Researcher: What surface does this minibinder cover on its target, a phospholipase/carboxylesterase/thioesterase domain-containing protein from the SAR116 cluster?

The target is: MKESLKIETITISGLEGKLARPHNNLKIESLVIMLHGWSINSNYMTNFFPILLNKCYHTAFYAPDAPYACTHTGDGRQWFKFDPEQGVDFFKHNKDVESSTRVIEDLIMDAAKSFKIPLSRIILSGYSQGGVMTLAEGTKHNLAGLLVFAGVLLTPRTLQNAHVHSPEIMFIHGENDEVMPLSALEYTKQILSEKNYKLETVICEGSGHSMNELSLQSAIRFICGRFK

The starting binder is: MEELVAEFEIEDGDDIYKVKFYLNEEEGKVRIIIIDPDGREYTFLLDLEDADSFWQVAAEIVKKFSVLVAEDTMLAAVNVYHAWKRERQ

Modeller: Two binder helices cover a largely helical patch, including the target's hydrophobic V88, F90, F91 and Y187 and its charged R157. All structures and binding effects here are computed, not measured.

Researcher: Each round mutates the best binder so far, the reference. If we make A to M at position 70, do we lose affinity?

Modeller: No, we are predicted to gain it, and M70 is kept. In helix 2, alanine makes no lasting contact, whereas methionine reaches the target's Y187. That hydrophobic contact seems to outweigh the binder's V62 and V67 losing their packing against target I191.

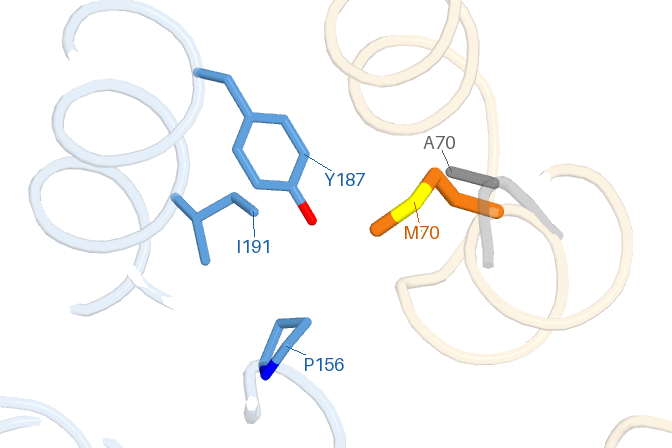
A to M at position 70, with the old side chain gray, the new one orange, and target P156, Y187 and I191 blue. The close-ups each come from a single predicted structure, whose polar contacts are dashed; the discussion ignores those that don't recur across predictions.

Researcher: Is the binder worse than the reference after V to L at position 62?

Modeller: Yes, it is predicted to bind worse, so valine stays. This helix 1 valine only grazes target Q190, I191 and E194. Leucine settles against target Y187 and I191, but may displace its neighbours: binder A59 and K63 lose their packing with target Y187 and Q190, respectively.

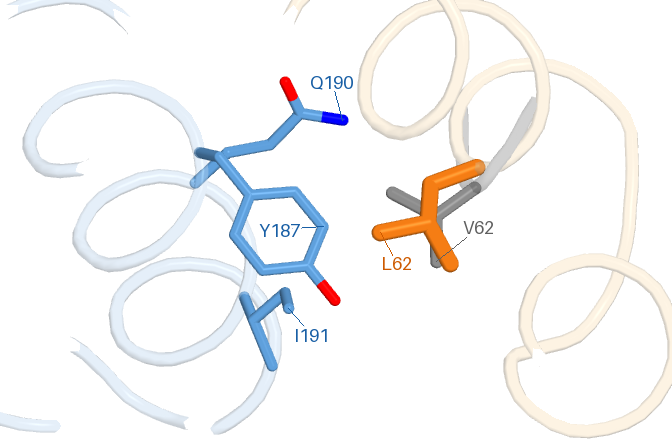
V to L at position 62, with target Y187, Q190 and I191.

Researcher: What would you expect from A to Q at position 51?

Modeller: Expect stronger binding, probably, and Q51 carries forward. Alanine, in helix 1, just brushes target V88, while glutamine rests against target G87. The longer reach may be what helps.

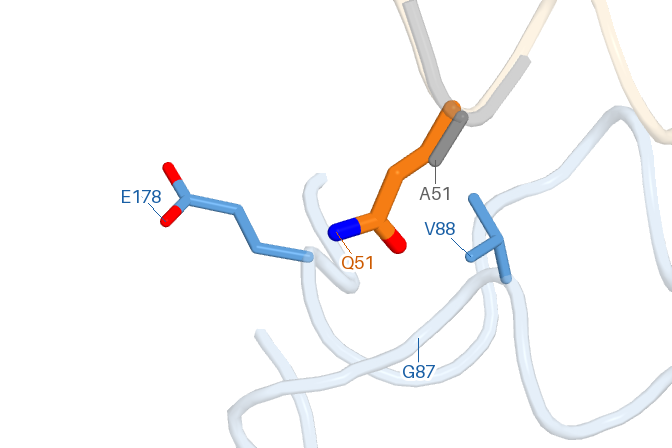
A to Q at position 51, with target G87, V88 and E178.

Researcher: Rank A to Y at position 59 against the reference: which binds more strongly?

Modeller: The reference, by prediction. This helix 1 alanine touches target Y187 and hydrogen-bonds through its backbone to target Q190. Tyrosine contacts both and still bonds to Q190, so the contacts leave the loss unexplained.

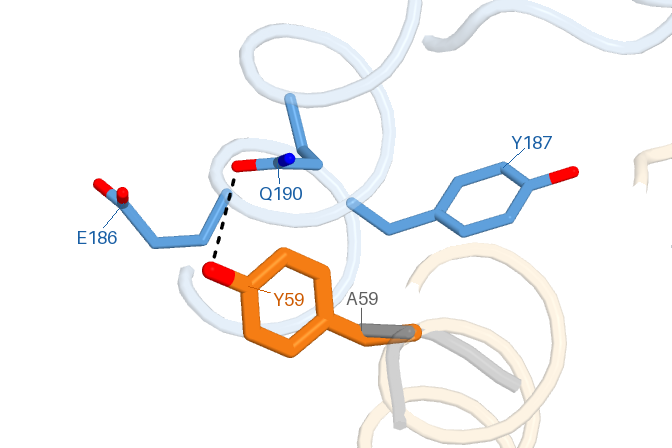
A to Y at position 59, with target E186, Y187 and Q190.

Researcher: Would A to T at position 59 count as affinity maturation?

Modeller: Yes, predicted affinity improves, and T59 joins the reference. Threonine trades alanine's contact with target Y187 and backbone bond to Q190 for packing against Q190, while binder V62 regains target I191. A modest side chain may let this helix sit better than a bulky ring does.

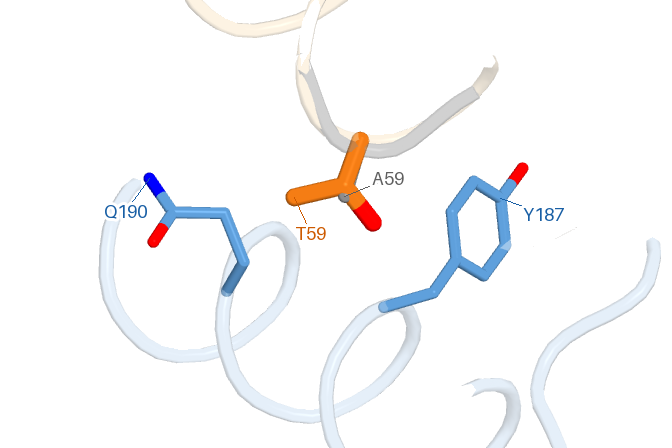
A to T at position 59, with target Y187 and Q190.

Researcher: What is the net effect of E to D at position 71?

Modeller: None is predicted, so glutamate stays. The shorter aspartate, in helix 2, loses touch with target P156 but preserves the hydrogen bond to target N94 and the packing and salt bridge with R157.

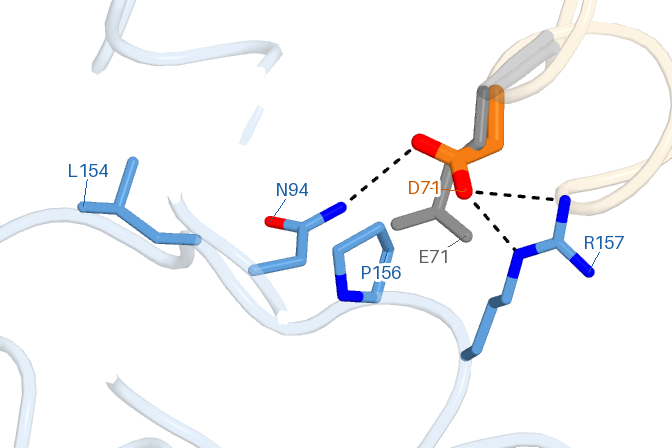
E to D at position 71, with target N94, L154, P156 and R157.

Researcher: If we make A to E at position 58, do we lose affinity?

Modeller: Yes, predicted affinity falls sharply, and alanine stays. Both residues lie in helix 1 against target F91 and Y187, where a larger, charged group is probably costly to bury. Binder D52, V62 and L75 also lose their packing with target S183, I191 and K92, respectively.

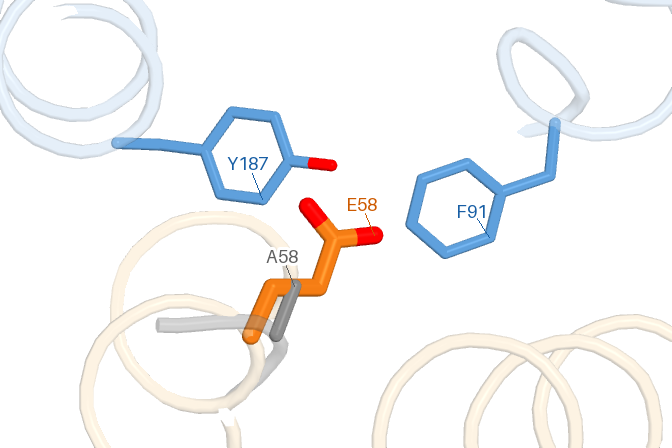
A to E at position 58, with target F91 and Y187.

Researcher: Is the binder worse after D to E at position 72?

Modeller: No, modelled binding is about the same, and the reference stands. Either acid forms a salt bridge from helix 2 to target R157, whose flexible side chain presumably accommodates both lengths.

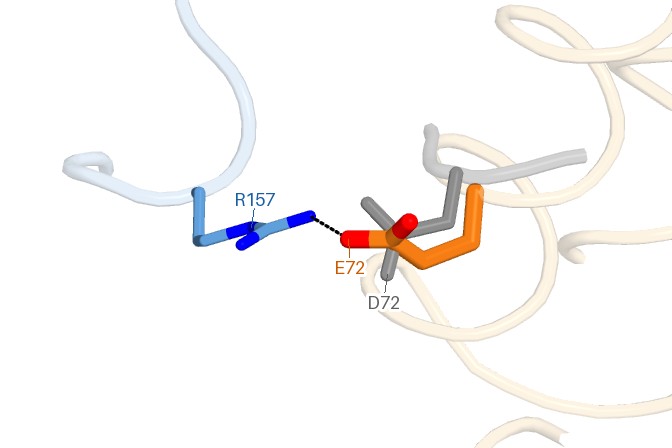
D to E at position 72, with target R157.

Researcher: What would you expect from E to S at position 25?

Modeller: Expect roughly unchanged binding, so the mutation is dropped. This loop position has no persistent contact with the target as either residue.

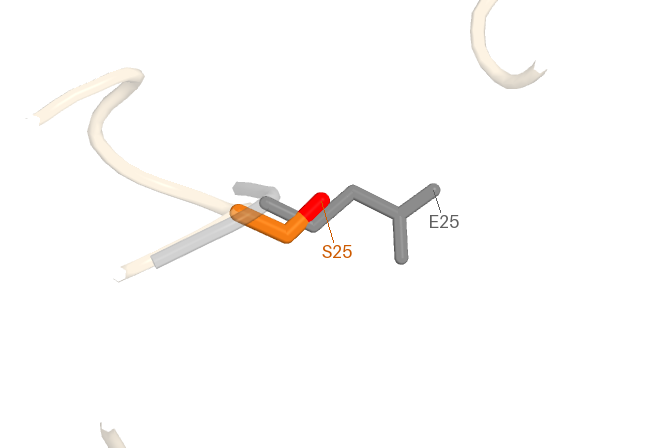
E to S at position 25, with no target residue near enough to draw.

Researcher: Which binds more strongly, W to L at position 55 or the reference?

Modeller: The reference, by a wide predicted margin. From helix 1, tryptophan spans target F90, F91, P181, S183, A184 and Y187. Leucine misses P181, and binder Q51, D52 and F54 lose packing with target G87, S183 and V88, respectively. Binder T59 gains target Y187 and binder V67 gains target I191, apparently without compensating. The broad ring probably seats this whole stretch.

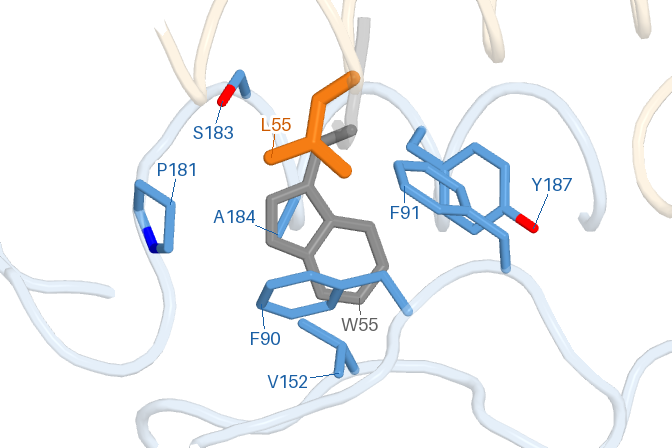
W to L at position 55, with target F90, F91, V152, P181, S183, A184 and Y187.

Researcher: Would M to F at position 70 mature affinity?

Modeller: No, it erodes predicted affinity severely, so methionine stays. Phenylalanine keeps target Y187 and adds F91 and P156. However, binder E71 loses its packing with target P156 and R157 and sits near the like-charged target E98, while binder D72 loses its salt bridge. The rigid ring may force a shift that flexible methionine avoids.

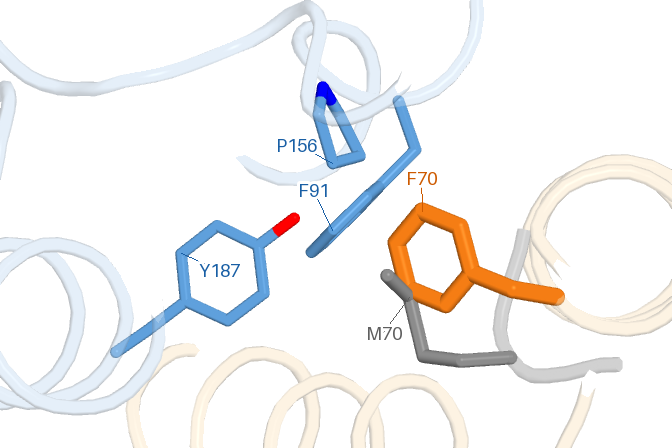
M to F at position 70, with target F91, P156 and Y187.

Researcher: What is the net effect of A to G at position 58?

Modeller: No net change is predicted, and alanine remains. Glycine gives up alanine's packing with target F91 and Y187, merely skimming the latter, which suggests that smallness matters more here than those contacts.

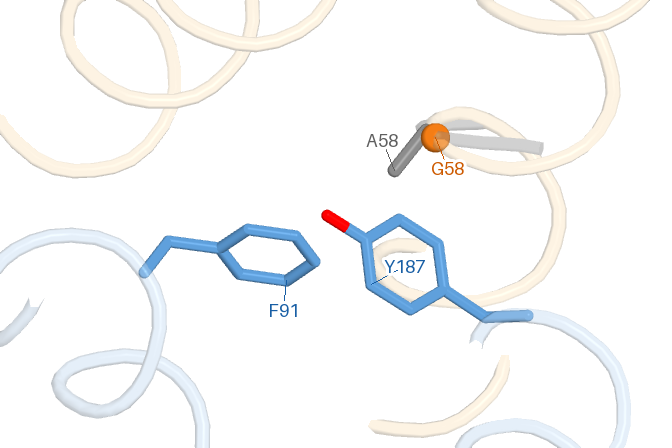
A to G at position 58, with target F91 and Y187.

Researcher: If we make L to Q at position 68, do we lose affinity?

Modeller: No, predicted affinity holds, and the reference is unchanged. Leucine, in helix 2, hardly reaches target R157, whereas glutamine hydrogen-bonds to it. Competition from water may cancel the benefit.

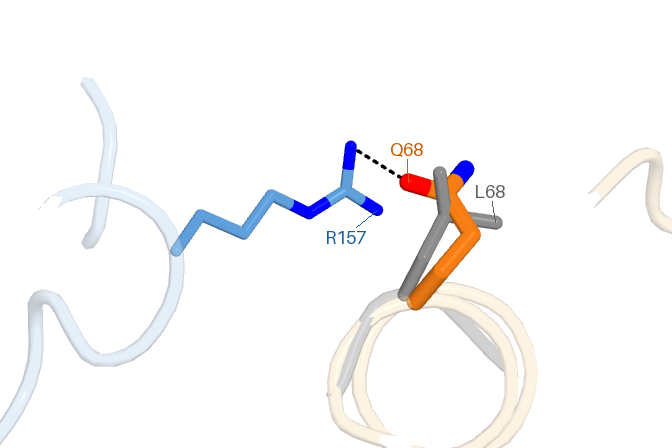
L to Q at position 68, with target R157.

Researcher: Is the binder worse after Q to K at position 51?

Modeller: No, it is predicted to bind about as well, and glutamine stays. In the current reference, glutamine contacts target G87 and P181 and hydrogen-bonds to the backbone of V179. Lysine leans on target V88 instead, so either long side chain seems able to find a partner.

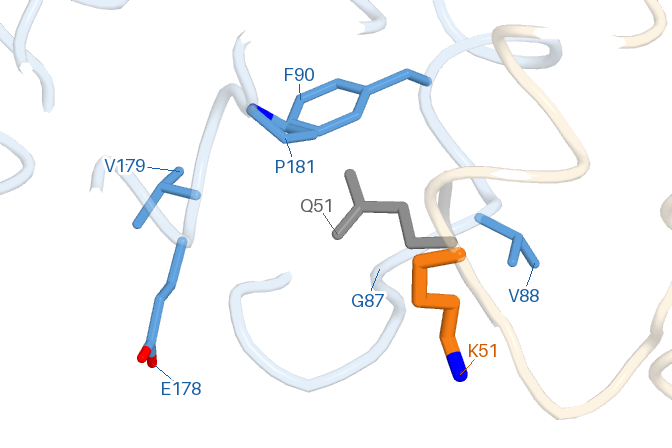
Q to K at position 51, with target G87, V88, F90, E178, V179 and P181.

Researcher: What would you expect from E to Y at position 71?

Modeller: Expect much the same binding, so glutamate is retained. Tyrosine loses the salt bridge to target R157 and the hydrogen bond to N94. It lies against target F91, N94, P156 and R157 and bonds to the F91 backbone, plausibly an even trade.

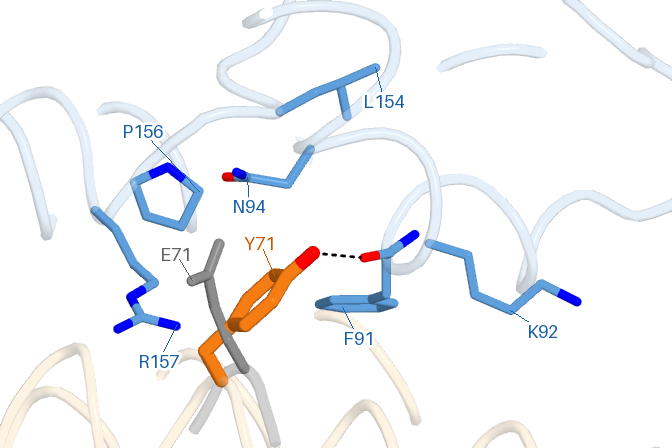
E to Y at position 71, with target F91, K92, N94, L154, P156 and R157.

Researcher: How does A to M at position 58 rank against the reference?

Modeller: The reference is predicted to bind more strongly. Methionine touches target F91 and Y187 as alanine does, but binder W55 loses target F91. Even uncharged bulk here seems to crowd the interface.

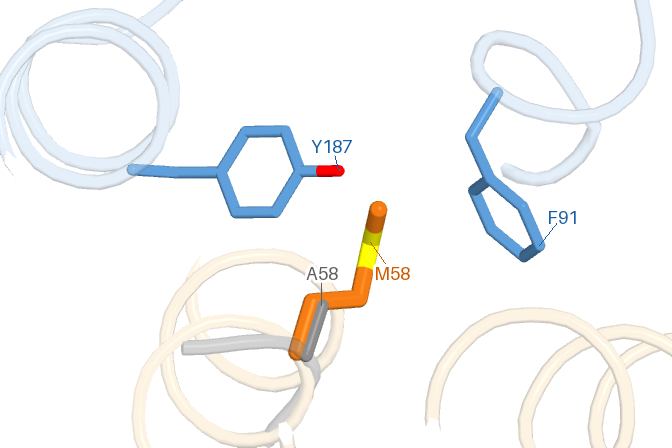
A to M at position 58, with target F91 and Y187.

Researcher: Would L to D at position 68 be an affinity-maturing mutation?

Modeller: No, predicted affinity stays flat, and leucine remains. Aspartate replaces a glancing contact with a salt bridge and a backbone hydrogen bond to target R157. Binder E71 and D72 already pair with that arginine, so another partner may add little.

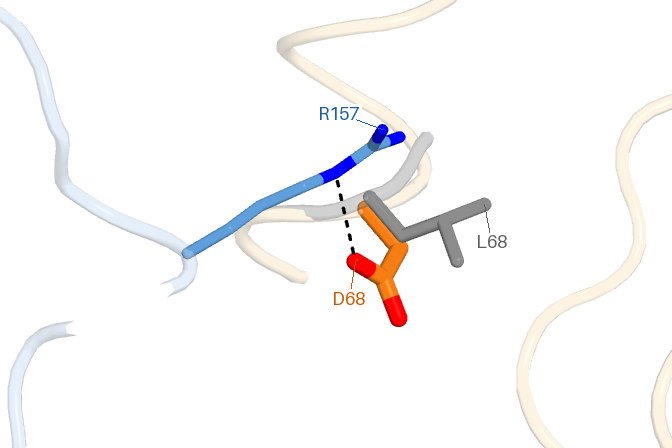
L to D at position 68, with target R157.

Researcher: Which design is best overall?

Modeller: The one carrying A to Q at position 51, A to T at position 59 and A to M at position 70. It is predicted to bind far better than the start, with a confidently modelled interface.

Its sequence is: MEELVAEFEIEDGDDIYKVKFYLNEEEGKVRIIIIDPDGREYTFLLDLEDQDSFWQVATEIVKKFSVLVMEDTMLAAVNVYHAWKRERQ

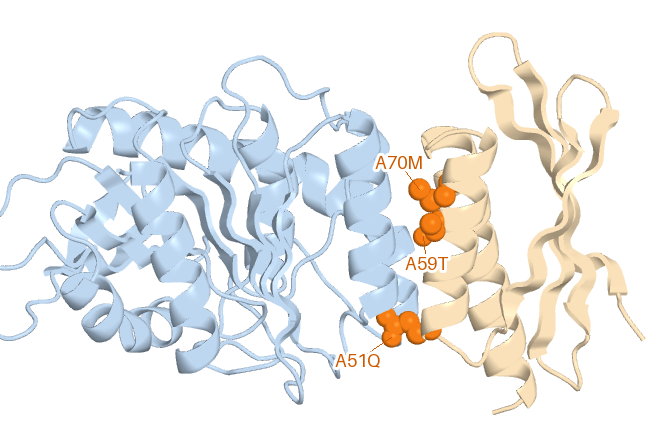
The whole final complex, with the target pale blue, the binder pale orange and the side chains that differ from the start as orange spheres.

Researcher: What does this target want from a binder?

Modeller: The predictions favor hydrophobic cover of the target's F90, F91 and Y187. On the binder, that means broad tryptophan at 55, flexible methionine at 70 and a tiny residue at 58. Around these, they favor a long polar side chain at 51, threonine at 59 and valine at 62. Binder positions facing target R157 are more forgiving: 72 takes either acid, 71 takes either acid or tyrosine, and extra polar bonds from 68 bring no predicted gain.

They argue against shrinking binder position 55 to leucine, putting glutamate or methionine at 58, or using tyrosine at 59, leucine at 62 or phenylalanine at 70. A side chain that gains contacts of its own can still lower predicted affinity when its neighbours lose theirs.